Student: The target is an acyltransferase from Aliarcobacter butzleri, possibly just one domain of it: MLNKLNRKNGVNIKPGFYCVVGANISCGNNVNLNDTKIIDYGKVIIGDNVKFSGDNLILTSNHDIKDFNIVNIENVEIESNVWITYRCIILPGVKIGENSIIGAGSVVTKNIPANVIAAGNPCRVIKEIEK

The starting antibody Fv, numbered sequentially along each chain, is: VH: QVQLQQSDAELVKPGASVKISCKASGYTLNNDYLHWVKQKPEQGLEWIGYIFPEYGNTKYNEKFKGKATLTADKSSSTAYMQLNSLTSEDSAVYFCKMHKGYYWGQGTTLTVSS VL: DIVMTQSQKFMSTSLGNRVSVTCKASQNVLESLAWFQQKPGQSPKTLIYSADYRASGVPDRFTGSGSGTDFTLTINNVQSEDLAEYFCQQDLLSPPTFGGGTKLEIK

Backbone model:
């Protein structure tokens, strides 16, 4: 499974990890993918030291509302030192800024700025993380 | 169709401040990163920083901390960059750029002349 | 800061030819690499993002390739309107940084 990924060093998976293509997933150093499900018809670019705590889903595609035979691809970007906790869903086209934490059960529908704690459905910023 | 319209060219004296605007049309500025970039012929392109207008979050290149201040007005879909204590080194073309869709503004030329 | 090096400052070619513009990152930037075209007197225009995805409205004669540290923009069947300067940019690691540019001339 890991051999399909475009990755640096220290990338780990656990039983239950799934990806459609694999080659569209790029990871930096020390990424814990855990059991994440990644529908990587589009690209998923993950920076260094990103952690997934479990049961997370990443989507990069949707069927077109007007024509179901058309698949729209939008890449997902997760910057360095992000922590995606439990049972989060990350929708196509989302960028999650560095050092941010996504609270359990979140549905991330829009970009998340750096250095924040965000949660909910739809996911919104709760608090800034002071450095 | 997304367009980023920047304010007109500025001619200013050293020591002054200037505020450059970037207005989005066909799209609202919320929930995205809006970047500012400086271009000089000899020095190429430099990233100044970004603002995330929905929440007001900013990040600056260390080279521009204290020089640039980024703000935004969500209701008018307009971002602003203020440049302080201007010198000839600040003479350049300044661009705004959105992350999603990879759109660039048309640029604002700043000339600092004594 | 990650240094983006475009070793060719100038390139000259004839109409219809194939040219390759190279960009080297000082560190592995995965696929977080974009290519921009800037025609004289104009703002930059995004050609390629995520190393090899063509931006909307960009002719298919422009292709991006590479991953990690070595990236290439290839222009097939060069047209007169391709007279421009071409820049790469990484945005994996802060601050985002640009290559020094490659000016393409048509001769």
């Amino acid at each position: 499974m890991l051999n399909k990924l475009n990755r640096k060093n220290g990338v780990n998976i656990k039983p239950g990890f799934y990806c459609v293509v694999g080659a569209n997933i790029s990871c930096g150093n020390n990424v814990n993918l855990n059991d994440t499900k990644i529908i990587d018809y589009g690209k998923v670019i993950i920076g260094d030291n990103v952690k997934f705590s479990g049961d997370n889903l990443i989507l990069t595609s949707n069927h077109d509302i007007k024509d179901f035979n058309i698949v729209n691809i939008e890449n997902v970007e997760i910057e360095s030192n992000v922590w995606i906790t439990y049972r989060c869903i990350i929708l196509p086209g989302v960028k999650i800024g560095e050092n941010s934490i996504i609270g359990a059960g979140s549905v991330v529908t829009k970009n998340i700025p750096a250095n924040v704690i965000a949660a909910g459905n739809p996911c919104r910023v709760i608090k800034e993380i002071e450095k | 169709q997304v367009q980023l319209q920047q304010s007109d060219a500025e001619l200013v004296k050293p020591g002054a401040s200037v505020k450059i605007s970037c207005k989005a049309s066909g799209y609202t500025l919320n929930n995205d990163y809006l970047h500012w970039v400086k271009q000089k012929p000899e020095q190429g392109l430099e990233w100044i920083g970004y603002i995330f207008p929905e929440y007001g979050n900013t990040k600056y290149n260390e080279k521009f901390k204290g020089k640039a201040t980024l703000t935004a007005d969500k209701s008018s879909s307009t971002a602003y960059m203020q440049l302080n204590s201007l010198t000839s080194e600040d003479s350049a073309v300044y661009f705004c750029k959105m992350h999603k869709g990879y759109y660039w503004g048309q640029g604002t030329t700043l000339t600092v002349s004594s | 800061d990650i240094v983006m090096t475009q070793s060719q400052k100038f390139m000259s070619t004839s109409l219809g030819n194939r040219v390759s513009v190279t960009c080297k990152a000082s560190q592995n930037v995965l696929e977080s690499l974009a290519w921009f075209q800037q025609k004289p007197g104009q703002s930059p225009k995004t050609l390629i993002y995520s190393a090899d995805y063509r931006a909307s409205g960009v002719p298919d004669r422009f292709t991006g390739s590479g991953s990690g540290t070595d990236f290439t923009l290839t222009i097939n069947n060069v047209q007169s309107e391709d007279l421009a300067e071409y820049f790469c940019q990484q945005d994996l690691l802060s601050p985002p940084t640009f290559g020094g540019g490659t000016k393409l001339e048509i001769k």

All structures and binding effects here come from computation rather than measurement.

What happens with VH p.Tyr50Arg and VH p.Tyr55Phe?

Tutor: Predicted affinity is far lower, so the starting design remains the reference. In CDR-H2, Tyr50 only grazes target Ala114, while Tyr55 lies against target Pro113 and Val125 and hydrogen-bonds to the Val125 backbone. Phenylalanine lacks a hydroxyl and arginine adds charge, but the variant has no reliable pose to show which matters.

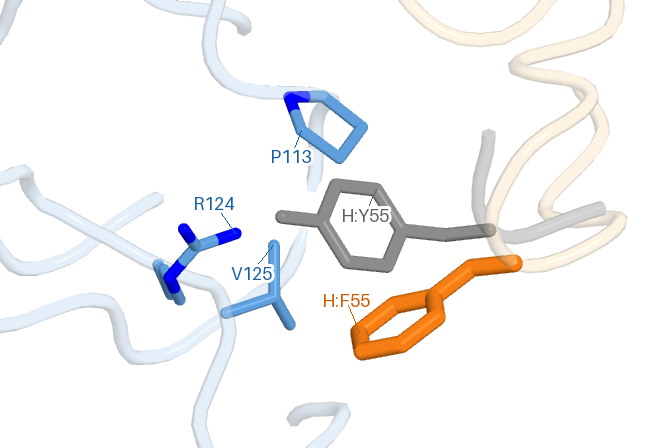
VH p.Tyr55Phe near target Pro113, Arg124 and Val125, with the old side chain gray, the new one orange and target residues blue. In every panel, a dashed line is a polar contact in that particular model; the discussion ignores those that don't recur across predictions.

Student: What about VL p.Leu30Tyr with VL p.Ser94Ala?

Tutor: The pair is expected to hurt badly. Leu30, in CDR-L1, nestles against target Lys8, Ser26 and Cys27, whereas Ser94, in CDR-L3, makes no lasting contact. Tyrosine may fit leucine's place poorly, though this pose is also too uncertain to tell.

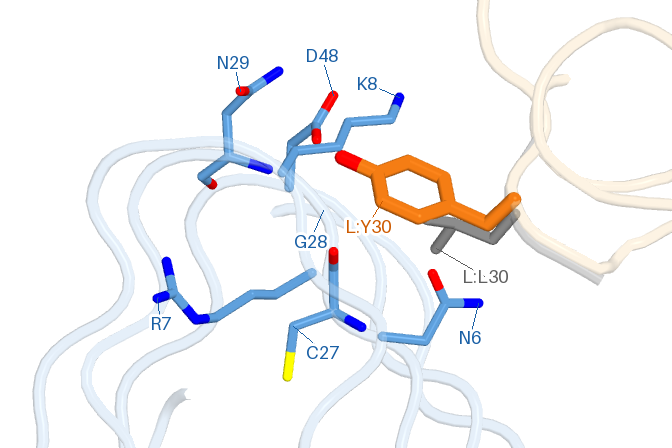
VL p.Leu30Tyr, overlaid on the earlier pose, near target Lys8, Cys27 and Gly28.

Student: How do VH p.Asn57Gln and VL p.Glu31Asp fare?

Tutor: Predicted affinity is higher, and this variant becomes the reference. The longer Gln57, in CDR-H2, trades a hydrogen bond with target Glu128 for one to the target Ala114 backbone. Asp31, in CDR-L1, keeps glutamate's salt bridge to target Lys43, adds hydrogen bonds to target Asn6 and Ser26, and touches target Ile45. The shorter acid seems well placed among these polar partners, but either substitution could supply the gain. Meanwhile, VH Tyr55 loses its backbone hydrogen bond.

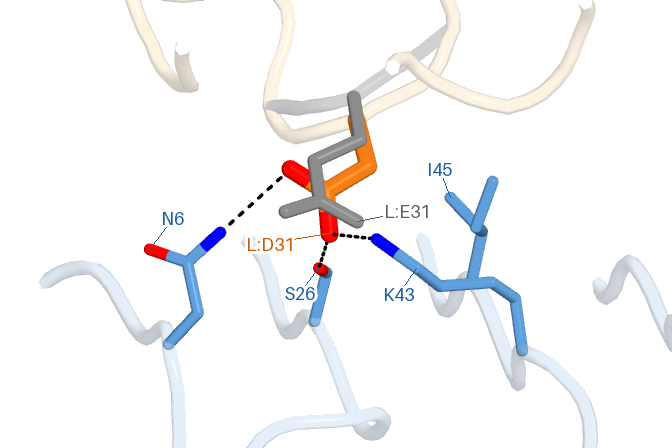
VL p.Glu31Asp with target Asn6, Ser26, Lys43 and Ile45.

Student: And VH p.Tyr55Ser with VL p.Asp31Thr?

Tutor: This variant is predicted to bind much more weakly. Ser55 hardly reaches target Pro113 and gives up the ring's contact with target Val125. Uncharged Thr31 keeps the hydrogen bond to target Ser26 but loses target Asn6, Lys43 and Ile45. Both losses plausibly contribute.

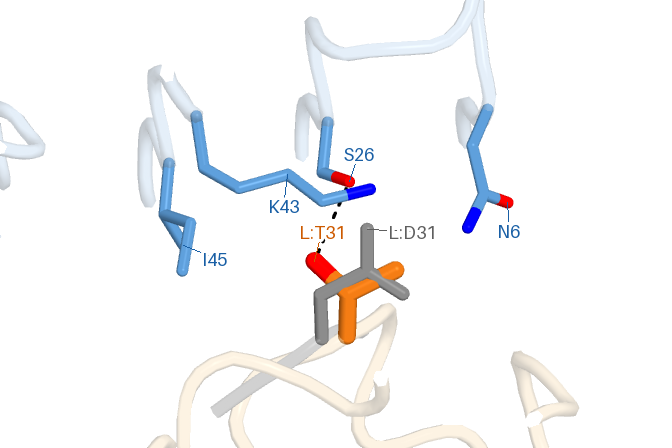
VL p.Asp31Thr beside target Asn6, Ser26, Lys43 and Ile45.

Student: What do VH p.Lys100Asp and VL p.Tyr53Ala do?

Tutor: They are predicted to be very harmful. Reversing the charge at CDR-H3 position 100 replaces a salt bridge to target Glu74 with a hydrogen bond to target Asn111. In CDR-L2, Tyr53 rests on target Ile73 and hydrogen-bonds to its backbone, while little alanine holds no steady contact.

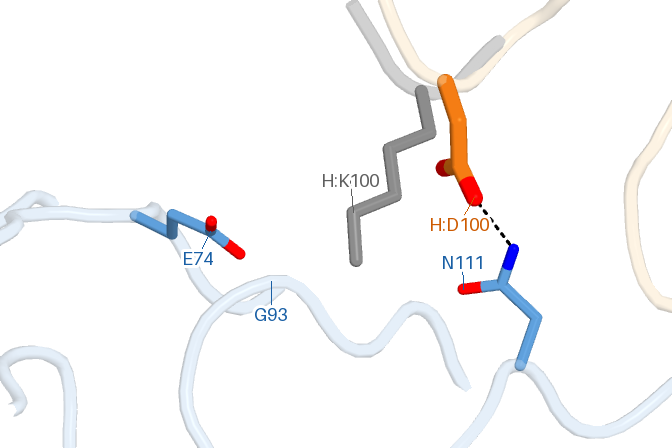
VH p.Lys100Asp with target Glu74, Gly93 and Asn111.

Student: How about VH p.Tyr33Trp and VL p.Ser32Leu?

Tutor: These are expected to help, and both enter the reference. In CDR-H1, Trp33 gives up tyrosine's hydrogen bonds to the backbone of target Gly97 and Ile112, but spreads its larger ring over target Lys95, Asn111 and Ile112. Nearby, VH Asn31 gains a hydrogen bond to the target Asn111 backbone, as VH Asp32 loses its bond to that residue. In CDR-L1, Leu32 makes hydrophobic contact with target Ile45, which serine only skims. Better surface coverage at either site may explain the gain.

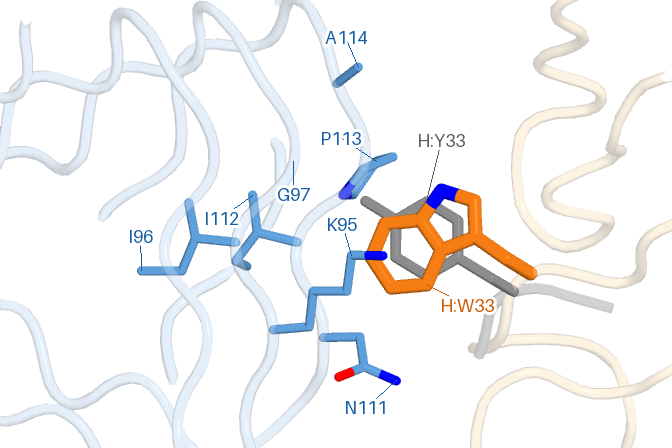
VH p.Tyr33Trp among target Lys95, Gly97, Asn111 and Ile112.

Student: What comes of VL p.Asp31Leu with VL p.Leu93Asn?

Tutor: Predicted affinity is lower. Leu31 still touches target Asn6 and Ser26, but its hydrocarbon side chain can neither hydrogen-bond to them nor pair with target Lys43. VL Ser50 and Tyr53 lose their contacts with that lysine too. Position 93, in CDR-L3, has no steady contact either way, so position 31 is the likelier cause.

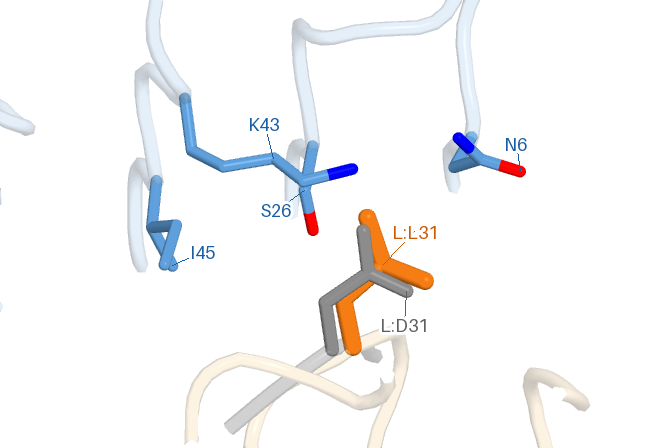
VL p.Asp31Leu with target Asn6, Ser26, Lys43 and Ile45.

Student: And if VH p.Trp33Phe accompanies VL p.Tyr53Ser?

Tutor: Predicted affinity falls sharply. Phe33 retains target Lys95 and Asn111 and exchanges Ile112 for Pro113, while VH Asn31 loses its backbone hydrogen bond and packing at target Asn111. Ser53 scarcely reaches target Lys43 and Asn75, which tyrosine covers in this reference. Shrinking either side chain could be costly.

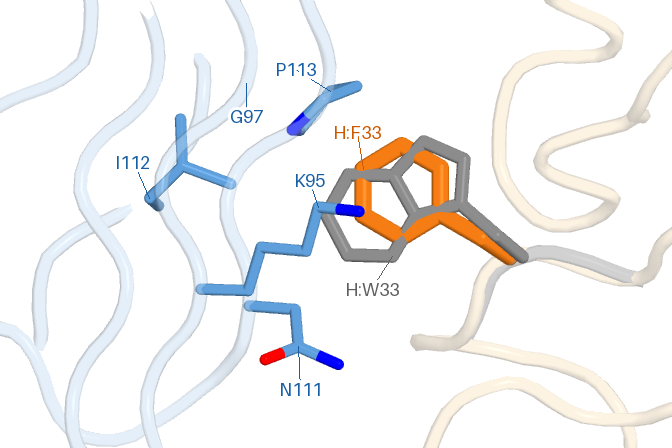
VH p.Trp33Phe near target Lys95, Asn111, Ile112 and Pro113.

Student: What is the effect of VH p.Tyr55Ile and VL p.Ser50Asp?

Tutor: Together they are predicted to be harmless, with no clear gain, so the reference stays. Ile55 keeps target Pro113 and meets target Glu128 instead of Val125. Asp50, in CDR-L2, preserves serine's hydrogen bonds with target Lys43 and Asn75 and adds contact with target Ile45. Position 55 may need bulk more than a ring, unless the substitutions offset each other.

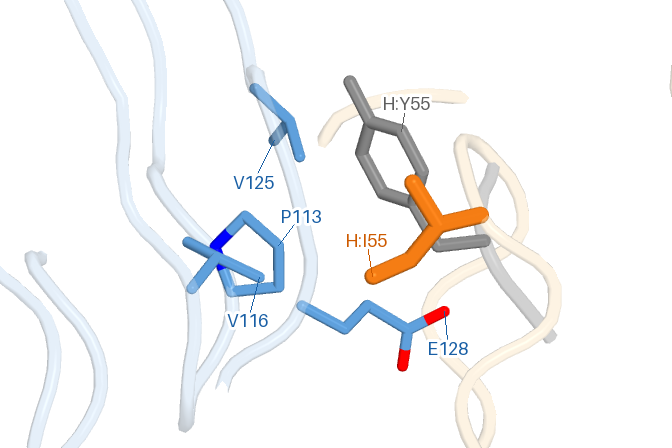
VH p.Tyr55Ile near target Pro113, Val125 and Glu128.

Student: What about VH p.Tyr50Phe with VL p.Leu30Glu?

Tutor: Much weaker binding is predicted. Phe50 loses only a marginal contact with target Ala114. Glu30 hydrogen-bonds to target Ser26 and the Gly28 backbone, but abandons target Lys8 and puts negative charge near target Asp48. VL Asp31 also loses its bond to target Ser26. Repulsion and poorer packing may outweigh the new bonds.

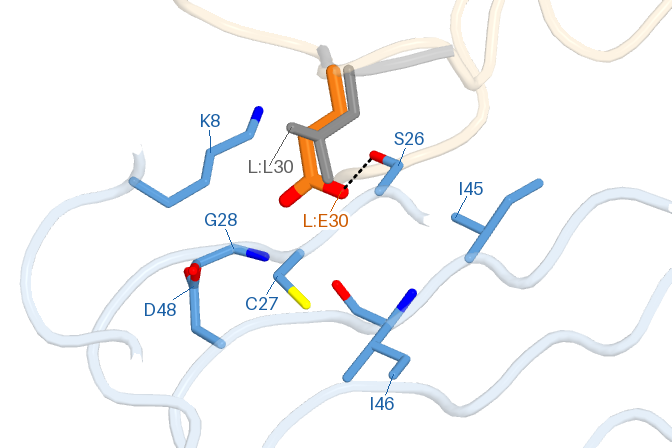
VL p.Leu30Glu with target Lys8, Ser26, Gly28 and Asp48.

Student: How does VL p.Asp31Thr do alongside VL p.Asp91Tyr?

Tutor: The combination is expected to hurt greatly. Thr31 again holds only target Ser26, losing Asn6 and the Lys43 salt bridge. In CDR-L3, Asp91 just brushes target Lys95, and tyrosine finds no stable partner. Two poor results with different companions cast suspicion on threonine.

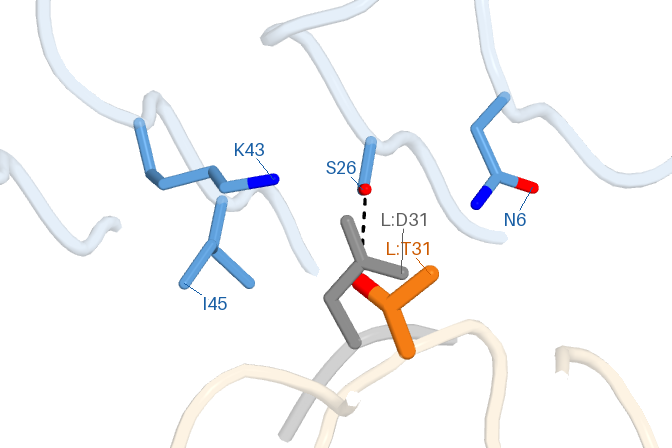
VL p.Asp31Thr near target Asn6, Ser26, Lys43 and Ile45.

Student: And VH p.Trp33Tyr with VL p.Tyr53Leu?

Tutor: The variant is predicted to bind more weakly. Tyr33 regains its hydrogen bond to the target Ile112 backbone, and VH Asp32 its bond to target Asn111, but both position 33 and VH Asn31 stop packing against that asparagine. Leu53 keeps target Lys43 and loses Asn75. The restored contacts apparently fail to cover these losses.

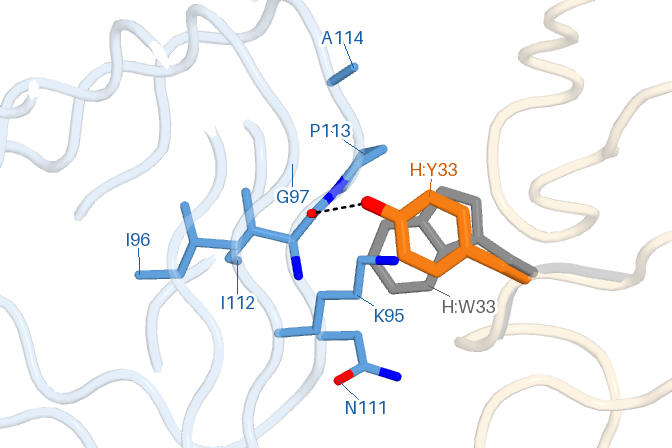
VH p.Trp33Tyr among target Lys95, Asn111 and Ile112.

Student: What happens with VH p.Asn31Leu and VH p.Gln57Ser?

Tutor: Predicted affinity is much lower, and the pose shifts. Asn31, in CDR-H1, lies against target Lys110 and Asn111 and hydrogen-bonds with the latter, whereas leucine has no lasting contact. Ser57 bonds to the backbone of target Val71 instead of Ala114. With the binder displaced, the two effects are hard to separate.

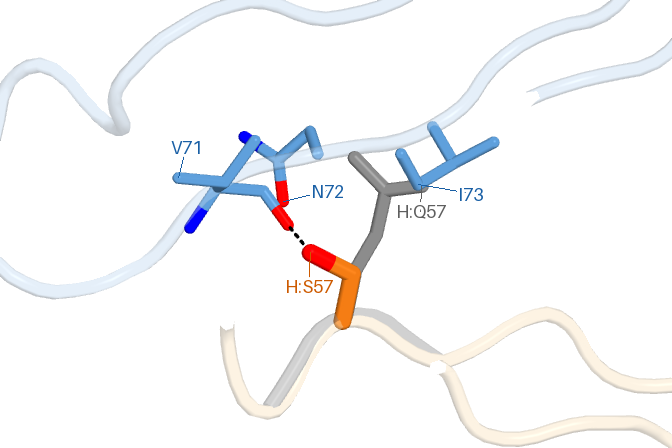
VH p.Gln57Ser near target Val71, Asn72 and Ile73, with the old binder overlaid on the new pose.

Student: How about VL p.Asp31Glu and VL p.Leu32Asn?

Tutor: They are predicted to be strongly harmful. Glu31 keeps target Asn6 and the Lys43 salt bridge but misses Ser26. Polar Asn32 only skirts target Ile45 and Glu77, giving up leucine's hydrophobic contact. Keeping the charge at position 31 is evidently not enough to protect this pair.

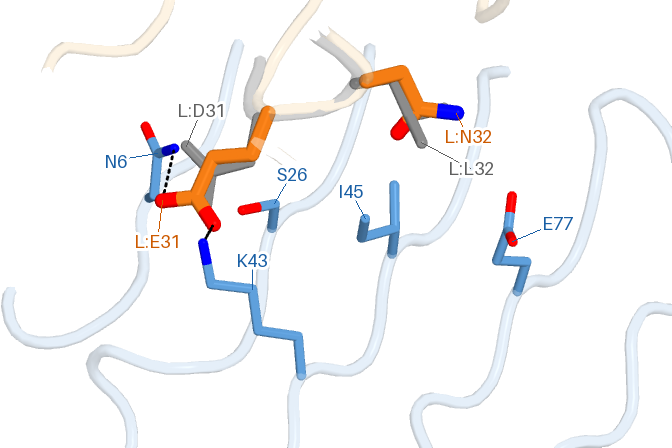
VL p.Asp31Glu and VL p.Leu32Asn with target Asn6, Ser26, Lys43, Ile45 and Glu77.

Student: What do VL p.Leu30Val and VL p.Asp91Ser do?

Tutor: This pair is expected to hurt. Valine is hydrophobic but shorter than leucine, and makes only glancing contact with target Asn6, Lys8, Cys27 and Gly28. Ser91 loses a faint contact with target Lys95. Reach at position 30 probably matters, though Asp91 may contribute in ways the contacts miss.

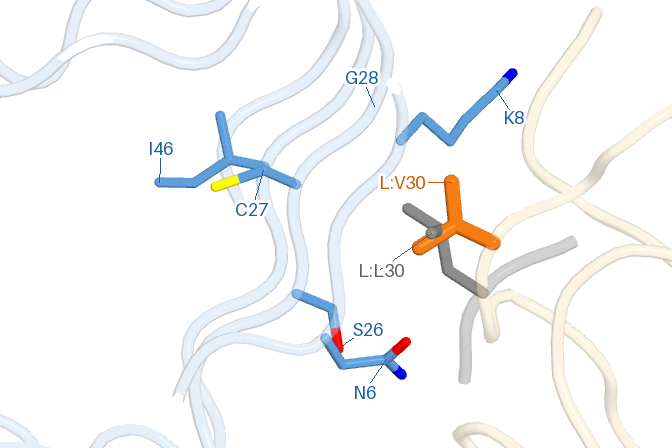
VL p.Leu30Val near target Lys8, Ser26 and Cys27.

Student: And VH p.His99Trp with VL p.Ser50Gln?

Tutor: Predicted affinity is essentially unchanged, and the reference stands. Trp99, in CDR-H3, keeps histidine's contact with target Lys95 and adds target Glu77. Gln50 retains the hydrogen bonds with target Lys43 and Asn75, forms another with Glu77 and touches Ile45. The contacts do not explain why these additions bring no gain.

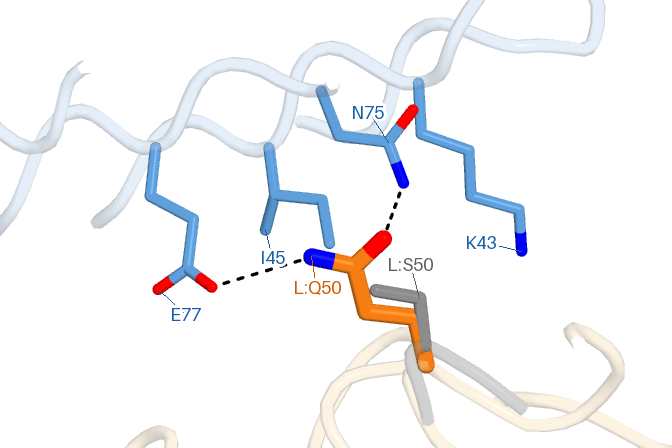
VL p.Ser50Gln with target Lys43, Ile45, Asn75 and Glu77.

Student: What about VL p.Leu30Tyr with VL p.Ser50Gln?

Tutor: Far weaker binding is predicted. Tyr30 keeps target Lys8 but loses Ser26 and Cys27, and neighboring VL Asn28 lets go of target Lys8. Gln50 now only touches target Ile45, without its hydrogen bonds. Since glutamine is tolerated in the previous pairing, tyrosine is the likelier cause, perhaps by displacing CDR-L1.

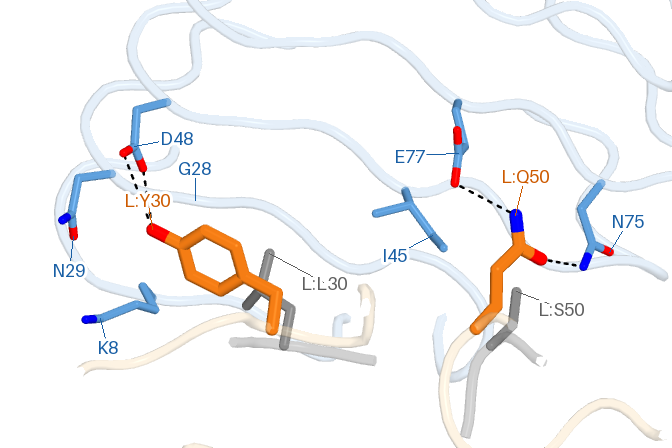
VL p.Leu30Tyr and VL p.Ser50Gln near target Lys8, Ile45, Asn75 and Glu77.

Student: Which design is best overall?

Tutor: The reference carrying VH p.Tyr33Trp, VH p.Asn57Gln, VL p.Glu31Asp and VL p.Ser32Leu. Its predicted affinity is far higher than the starting design's, and its interface is modelled with confidence. Its sequence is: VH: QVQLQQSDAELVKPGASVKISCKASGYTLNNDWLHWVKQKPEQGLEWIGYIFPEYGQTKYNEKFKGKATLTADKSSSTAYMQLNSLTSEDSAVYFCKMHKGYYWGQGTTLTVSS VL: DIVMTQSQKFMSTSLGNRVSVTCKASQNVLDLLAWFQQKPGQSPKTLIYSADYRASGVPDRFTGSGSGTDFTLTINNVQSEDLAEYFCQQDLLSPPTFGGGTKLEIK

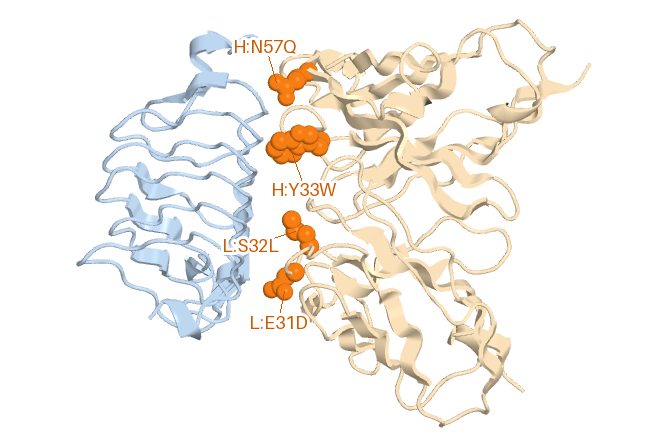
The whole final complex, with the target pale blue, the binder pale orange and side chains that differ from the start as orange spheres.

Student: What does this target want from a binder?

Tutor: The predictions favor coverage of two patches, although paired substitutions leave each position's share uncertain. In VH, they favor a broad tryptophan at 33 over target Lys95, Asn111 and Ile112, a polar asparagine at 31 beside target Asn111, a bulky side chain at 55 against target Pro113, and glutamine at 57 reaching the target Ala114 backbone. VH Phe52 adds packing, and VH Lys59 pairs with target Glu98.

In VL, they favor leucine at 30 against target Lys8, Ser26 and Cys27, a short acid at 31 linking target Asn6, Ser26 and Lys43, leucine at 32 on target Ile45, and tyrosine at 53 across target Lys43 and Asn75. VL Asp52 also pairs with that lysine, while VL position 50 and VH position 99 appear more permissive.

The predictions argue against removing the charge at VL position 31, placing an acid near target Asp48, making VL Leu30 shorter or aromatic, or trading the interface rings for small side chains.